The binder covers a mostly helical surface of the quinol monooxygenase YgiN from Bacteroidota. Two helices, with neighboring strand and loop residues, present a hydrophobic patch bordered by polar side chains.

Target sequence: MAQQTIVRIVAQATVEPSDWDAFRAMVRETKEIVAREGHERVLTHACYCDPATFQCLIVEAYANEAALLAHLQLIQPLSEKYRVNWQINRLDLLGPYSNETLAALTGNMDEGAWAHYEIQVPTE

Starting nanobody sequence: EVQLVESGGGLVQPGRSLTLSCAASGFTVSTYLTGWYRQAPGKQRELVAAIVDEGTLYADSVKGRFTISRDNAKNSIYLQMNSLRPEDTALYYCAAAENFFGKFYWGQGTQVTVSS

Folding the sequences together gives this model.
């Protein structure tokens, strides 16, 4: 299988300032979950933050769409545990997503707040 | 206030069918990601099926056997479960969110047990 199955997310978010410590704890626990999922399923999962502005860039890559969906299932309980208020301002979805998954990831987002780039520029 | 109330669970024999129902209030089902999750004892909660807009998603383990549907007039979602297997035994939850990144709302769950 030399086919391109990898799906990637680049998200820009603003965290409610009063929830900053909870957000960092949630990110830490997410990292532990990612470690248990394994590098063959979750290829990249990193959160870069500017604590002066509470702005974050989140960069993720998964072996395929199924691995992404499995990851989202595993982290859903964290939203109840930490109850962080944050807003995703921009969501860029890279790679071969199904239309159903695109709709599930982007539902109720404003037009212009997300985009899908299916094709990786070939290097050969 | 968002509420989700599941019904239709029960004890059934392998190979039989069940229909789960979820009545929603506090939001309009057609504008949200809605779906069914399940949790077997000692396991993590997992997606079974979801509807968003006119699209559906299914877990691989249920594809071809389960069908999710929505009745906008009754503000309800359903899960038709055919060809049930013992491994489908779980507590089934109705869920709703604006999208996978939003806050999820959950019902109390309805038990499905598939056993001889």
């Amino acid at each position: 299988m030399a086919q391109q199955t990898i799906v990637r997310i680049v998200a820009q978010a603003t965290v409610e300032p009063s929830d900053w410590d909870a957000f960092r704890a949630m990110v830490r626990e997410t990292k532990e979950i990612v470690a248990r999922e394994g590098h063959e399923r979750v290829l990249t999962h990193a959160c870069y933050c500017d604590p002066a502005t509470f702005q974050c860039l989140i960069v993720e890559a998964y072996a395929n769409e199924a691995a992404l969906l499995a990851h989202l299932q595993l982290i859903q309980p964290l939203s109840e545990k930490y109850r962080v208020n944050w807003q995703i301002n921009r969501l860029d979805l890279l790679g071969p997503y199904s239309n159903e998954t695109l709709a599930a990831l982007t539902g109720n987002m404003d037009e212009g707040a997300w985009a899908h780039y299916e094709i990786q520029v070939p290097t050969e | 206030e968002v509420q989700l109330v599941e019904s239709g669970g029960g004890l059934v024999q392998p190979g039989r069918s069940l229909t789960l129902s979820c009545a929603a209030s506090g939001f309009t089902v057609s504008t949200y990601l809605t779906g069914w999750y399940r949790q077997a004892p000692g396991k993590q909660r997992e997606l079974v099926a979801a509807i968003v807009d006119e699209g559906t998603l299914y877990a691989d383990s249920v594809k071809g056997r389960f069908t999710i549907s929505r009745d906008n007039a009754k503000n309800s979602i359903y899960l038709q479960m055919n060809s049930l297997r013992p491994e489908d035994t779980a507590l089934y939850y109705c869920a709703a969110a604006e999208n996978f990144f939003g806050k999820f709302y959950w019902g109390q769950g309805t038990q499905v047990t598939v056993s001889s």

Residues are numbered sequentially along each chain, without an antibody numbering scheme. Every structure and outcome here is computed, and none is measured.

At the start, the binder's CDR3 loop sets F100 against target L72, A104 and L105, and F101 against target I88, L91 and L105. CDR2 lies along the target helix bearing E100, A103 and A104, CDR1 reaches target N108, and the framework meets target Q73 and Q76. Each step makes one swap in the binder and compares it with the baseline, the best design so far.

## Step 1: T31D

Binder T31, in CDR1, forms a backbone hydrogen bond with target N108. Swapping it for aspartate gives a predicted regression from the baseline. The variant has no reliable modeled pose, so its contacts are unknown. A backbone bond needs no particular side chain, but threonine may help shape the loop that presents it.

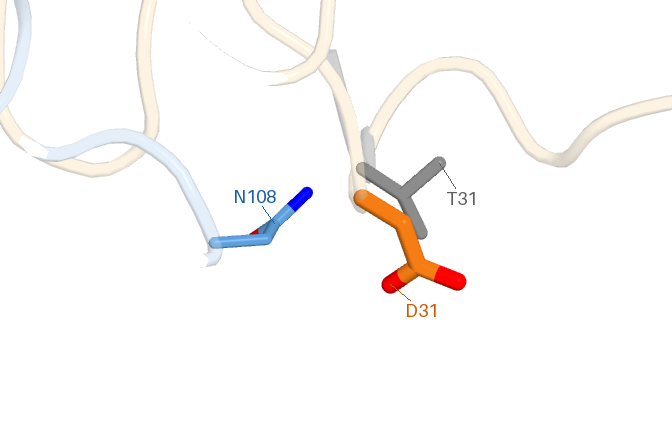
Binder swap T31D beside target N108, with the old side chain in gray, the new one in orange and target residues in blue. The close-ups each come from a single predicted structure, whose polar contacts are dashed; some don't hold up in repeat predictions, and the text doesn't count them.

## Step 2: F101M

Binder F101 rests on the hydrophobic target residues I88, L91 and L105. With methionine in its place, the predicted interaction loses strength against the baseline. The binder can no longer be placed with confidence. Methionine is also hydrophobic, but its flexible chain probably fills this space less well than a rigid ring.

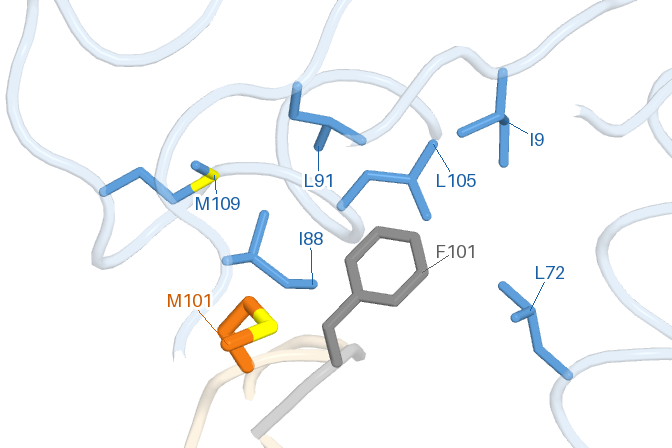
Binder swap F101M among target I9, L72, I88, L91, L105 and M109.

## Step 3: F104S

This swap puts serine at binder F104, a CDR3 residue lying against target Q76. In summary, the prediction is a large setback. No dependable pose emerges. Serine is plausibly too small to cover the glutamine as the ring does.

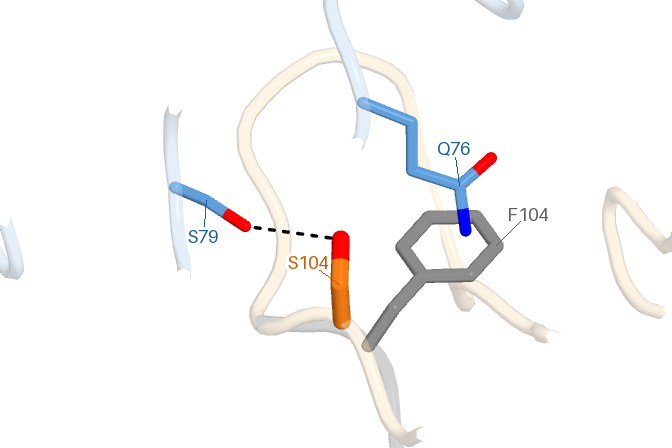
Binder swap F104S near target Q76 and S79.

## Step 4: T31L

Binder T31, with its backbone bond to target N108, now becomes leucine. Per the model, binding moves downward from the baseline, and the pose is uncertain. A charged and a hydrophobic replacement have both fallen short, which suggests that threonine's small, branched, polar side chain suits this loop.

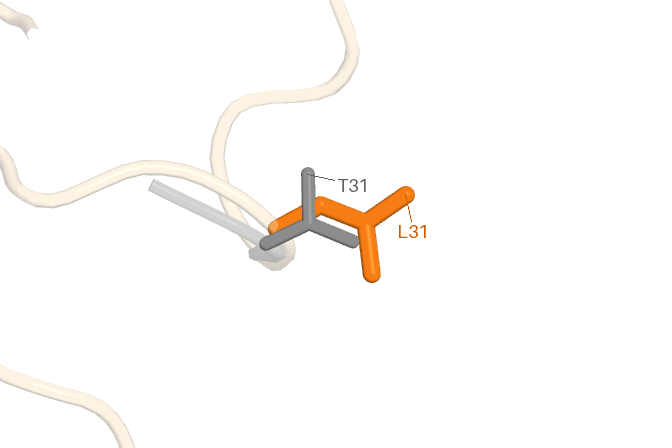
Binder swap T31L laid onto the earlier design's pose, with no target residue close enough to draw.

## Step 5: L33S

Binder L33, in CDR1, only grazes target A104. Should serine be adopted here, the target is expected to be held far more weakly. The model offers no trustworthy placement, and so light a contact hardly explains the loss. Leucine may support the binder's own loops.

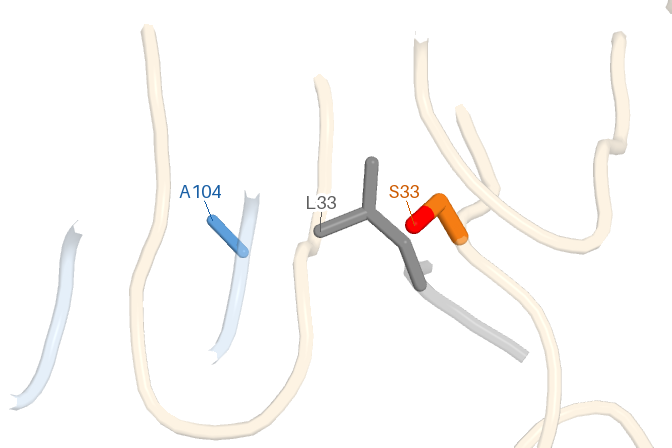
Binder swap L33S beside target A104.

## Step 6: N99Y

Binder N99, in CDR3, sits against target G107 and hydrogen bonds to its backbone. When tyrosine is modeled here, the complex is strongly destabilized, and its geometry is left unresolved. A glycine lets a short amide approach the main chain closely, and tyrosine is probably too long and bulky to make the same bond.

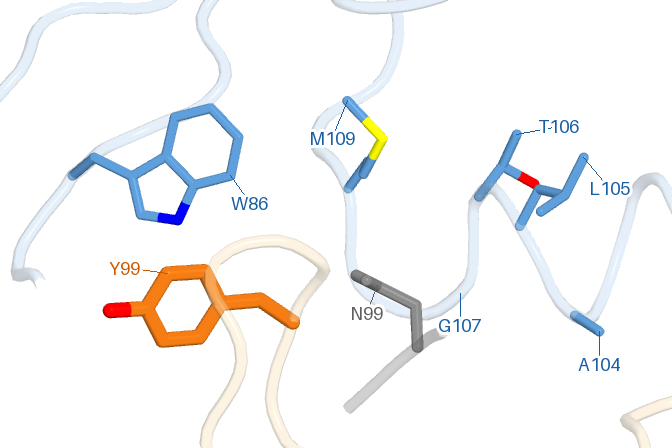
Binder swap N99Y laid onto the earlier design's pose, near target W86, A104, L105, T106, G107 and M109.

## Step 7: F104H

Histidine replaces binder F104, the ring that contacts target Q76. The modeled result is a large improvement on the baseline. H104 still lies against Q76, and binder framework residue R45 gains a hydrogen bond to the same glutamine. Histidine keeps a flat ring, which serine lacks, and is more polar than phenylalanine, so it may be a better neighbor for an amide. F104H is carried forward into the new baseline.

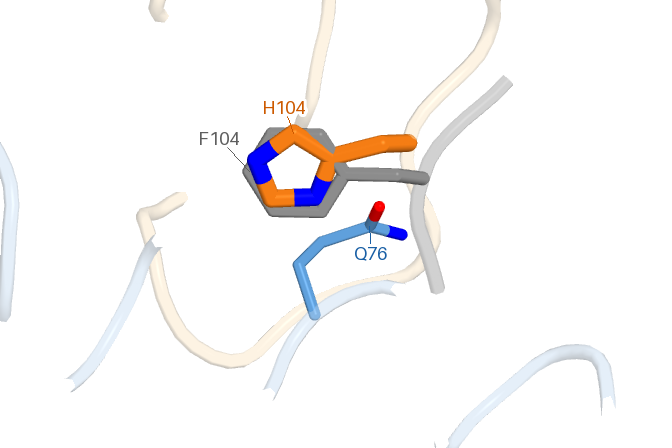
Binder swap F104H beside target Q76.

## Step 8: F101L

Leucine takes the place of binder F101, which contacts target I88, L91 and L105. The predicted interaction loses a great deal of strength against the baseline. No reliable pose is available to inspect, but the shorter, branched side chain may fit the patch less closely than phenylalanine.

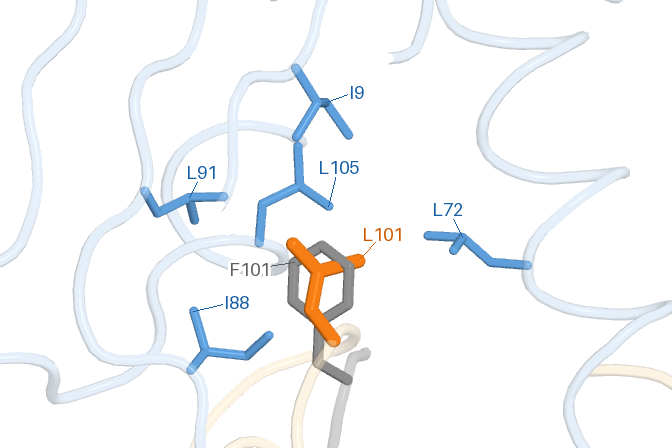
Binder swap F101L among target I9, L72, I88, L91 and L105.

## Step 9: L33I

In this baseline binder L33 rests against target A104, and the swap turns it into its isomer, isoleucine. The computed verdict is a large setback, with no settled pose. Size and hydrophobicity scarcely change, so shape is the likely issue. Together with L33S, this suggests a specific fit for leucine.

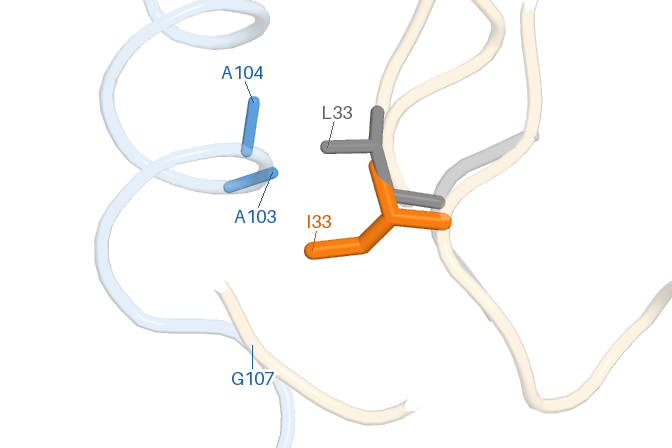
Binder swap L33I laid onto the earlier design's pose, near target A103, A104 and G107.

## Step 10: N99F

Binder N99 now touches target L105 as well as G107, and keeps its bond to the G107 backbone. With phenylalanine here, modeled binding moves sharply downward from the baseline. The variant's placement is uncertain. The ring cannot make the amide's hydrogen bond and, like tyrosine, may crowd the target loop.

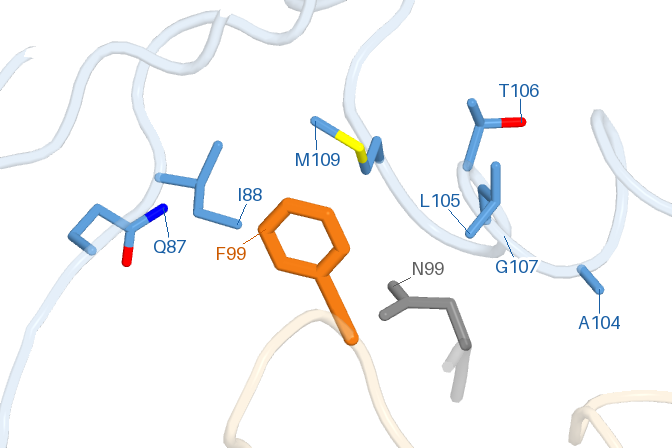
Binder swap N99F laid onto the earlier design's pose, near target Q87, I88, A104 through G107, and M109.

## Step 11: N99G

Glycine removes the side chain of binder N99, which touches target L105 and bonds to the G107 backbone. Should this swap be adopted, the predicted hold on the target will be far weaker. The model finds no convincing pose. Crowding cannot account for glycine's result, so the missing amide is the simplest explanation for all three replacements.

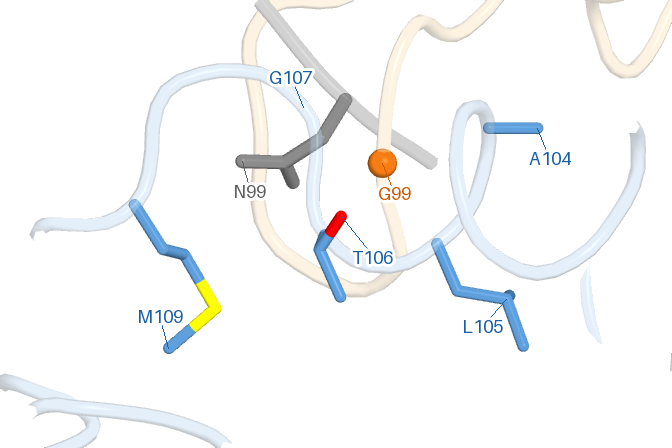
Binder swap N99G near target A104, L105, T106, G107 and M109.

## Step 12: G102R

Binder G102, in CDR3, makes no consistent contact with the target. When arginine is modeled here, the complex is stabilized. R102 itself only brushes target Q87, but target E80 gains a salt bridge with binder R45 and a hydrogen bond with binder W106. The benefit may therefore be indirect: replacing a flexible glycine could settle the loop and bring the framework against the target helix. G102R joins F104H in the baseline.

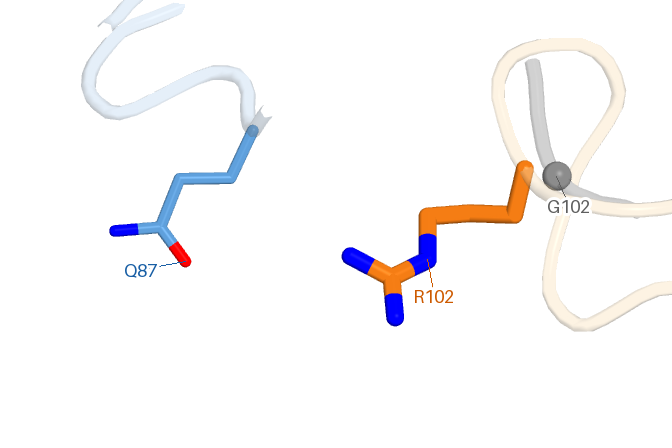
Binder swap G102R beside target Q87.

## Step 13: G55S

Binder G55, in CDR2, makes only glancing contact with target E100. Swapping it for serine gives essentially no predicted change from the baseline. S55 sits more fully against E100, and binder F101 picks up target L72, yet these added contacts bring no clear gain. The baseline keeps glycine.

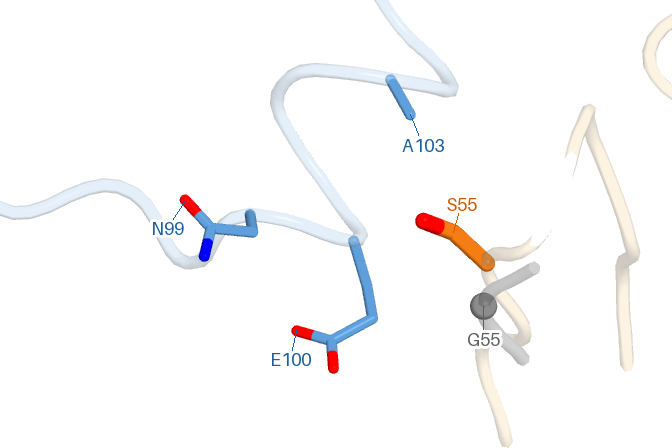
Binder swap G55S near the target's N99, E100 and A103.

## Step 14: Y32K

Lysine replaces binder Y32, a CDR1 residue just in reach of target N108. The modeled interaction loses much of its strength against the baseline. K32 touches N108 just as lightly. Elsewhere, binder L57 gains contact with target T101 and binder E98 gains a hydrogen bond to target N108, while binder R45 loses its bond to target Q76. The local contact does not explain the loss, but the scattered changes suggest that tyrosine helps set how the binder sits.

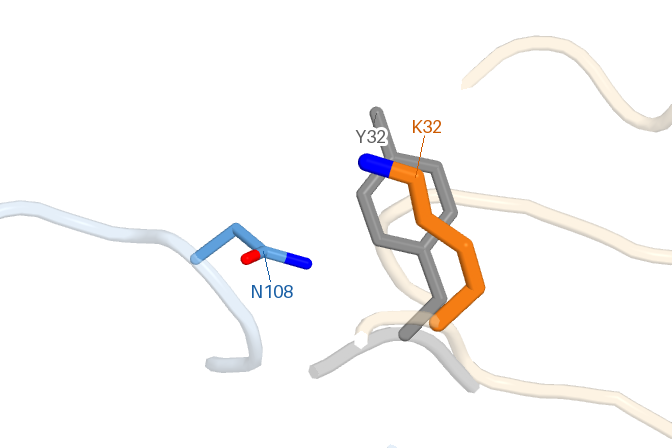
Binder swap Y32K beside target N108.

## Step 15: F101L

Leucine is tried again at binder F101, now with R102 next door and the ring still on target I88, L91 and L105. In sum, the prediction is a setback. L101 keeps those partners and adds target L72. Binder Y37 gains packing and a hydrogen bond with target Q76, while binder R45 loses its bond there. Leucine thus reaches the patch, but probably fills it differently enough to shift the rest of the interface.

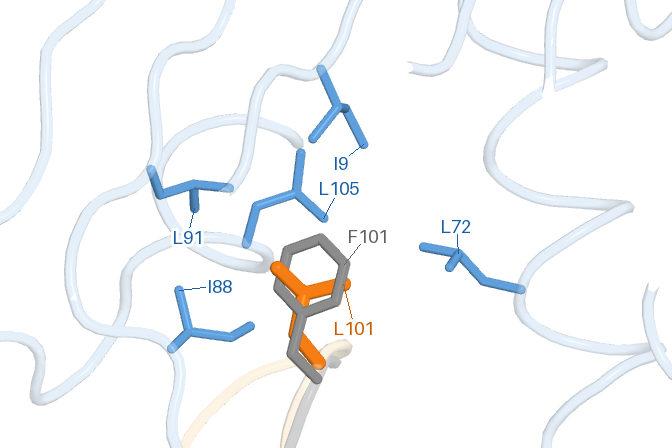
Binder swap F101L surrounded by target I9, L72, I88, L91 and L105.

## Step 16: L57K

Binder L57, in CDR2, leans on target E100. Should lysine be adopted, the target is expected to be held much more weakly. No pose is secure enough to show whether the opposite charges meet. Leucine may be covering the nonpolar stem of the glutamate, where a charged group would be costly to strip of water.

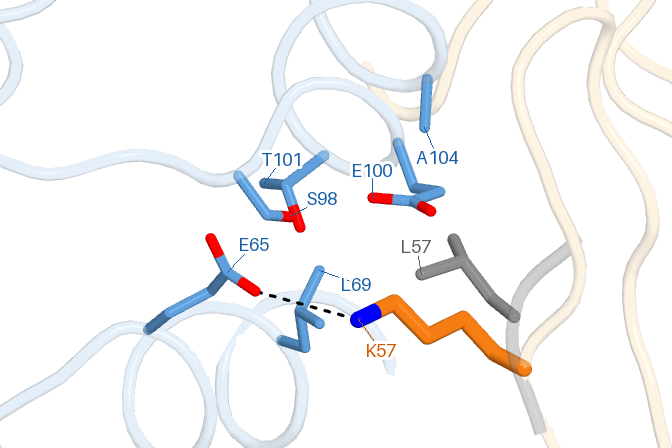
Binder swap L57K near target E65, L69, S98, E100, T101 and A104.

## Step 17: K103R

Binder K103, in CDR3, lies close to another positive charge, target R83. When arginine is modeled in its place, the stability of the complex is about the same. R103 has no persistent target contact, so the swap appears to leave the like-charge pairing without finding a useful partner. The baseline keeps lysine.

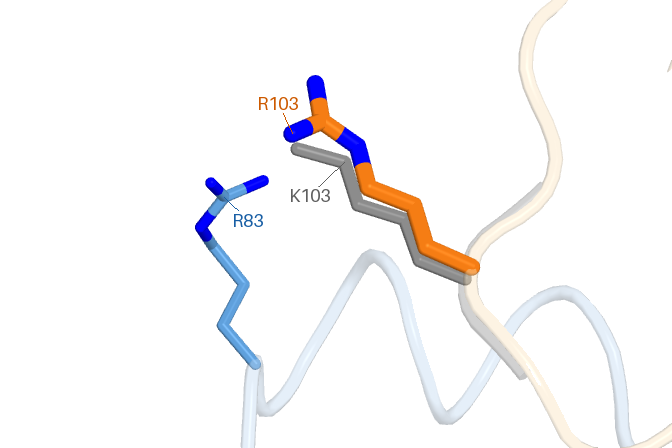
Binder swap K103R near target R83.

## Step 18: F101M

Methionine is tried on the current baseline at binder F101, whose ring spans target I88, L91 and L105. Per the model, binding moves steeply downward. M101 touches I88 and L105 but loses L91, which supports the idea that this patch needs the breadth of a ring. Phenylalanine stays.

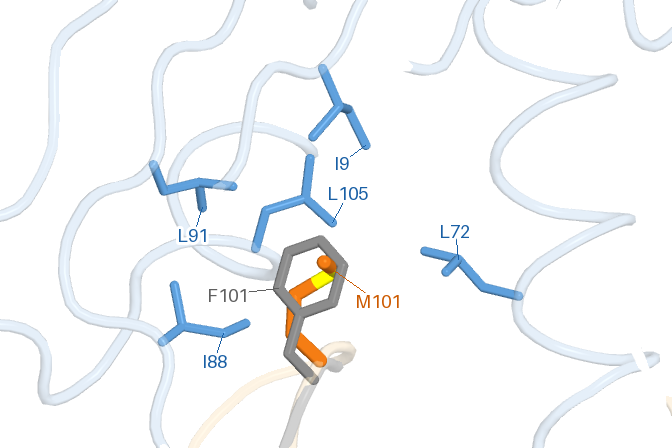
Binder swap F101M among target I9, L72, I88, L91 and L105.

## The resulting design

The best design carries F104H and G102R, and its predicted binding is far better than that of the start, with a confidently modeled interface.

Final sequence: EVQLVESGGGLVQPGRSLTLSCAASGFTVSTYLTGWYRQAPGKQRELVAAIVDEGTLYADSVKGRFTISRDNAKNSIYLQMNSLRPEDTALYYCAAAENFFRKHYWGQGTQVTVSS

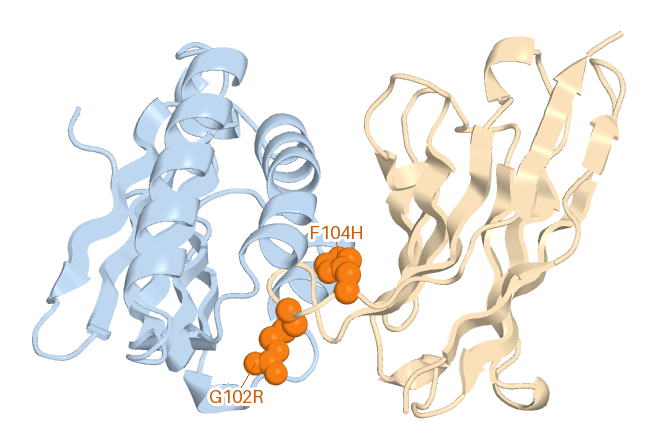
The whole final complex, with the target in pale blue, the binder in pale orange and the side chains changed by F104H and G102R as orange spheres.

## What this target wants

The predictions favor an aromatic center in CDR3. Binder F101 covers target I88, L91 and L105, and outperforms leucine and methionine in each background tried. Binder F100 contacts target L69, L72, A104 and L105, although no swap tests it. Beside them, the favored residue at binder position 99 is asparagine, whose short amide bonds to the backbone of target G107.

Along the polar border, the predictions favor a polar ring at binder position 104, against target Q76, and arginine over glycine at binder position 102. Both gains come with new bonds from the framework, so that binder R45 ends up engaging target Q76 and E80, and binder W106 bonds to E80.

In the other binder loops, the predictions favor keeping T31, Y32, L33 and L57, even where direct contact is light, while G55S and K103R are tolerated without benefit. They argue against shrinking binder position 104 to serine, trading the amide at 99 for a ring or glycine, placing lysine at 32 or 57, and treating hydrophobic side chains as interchangeable at 33 or 101.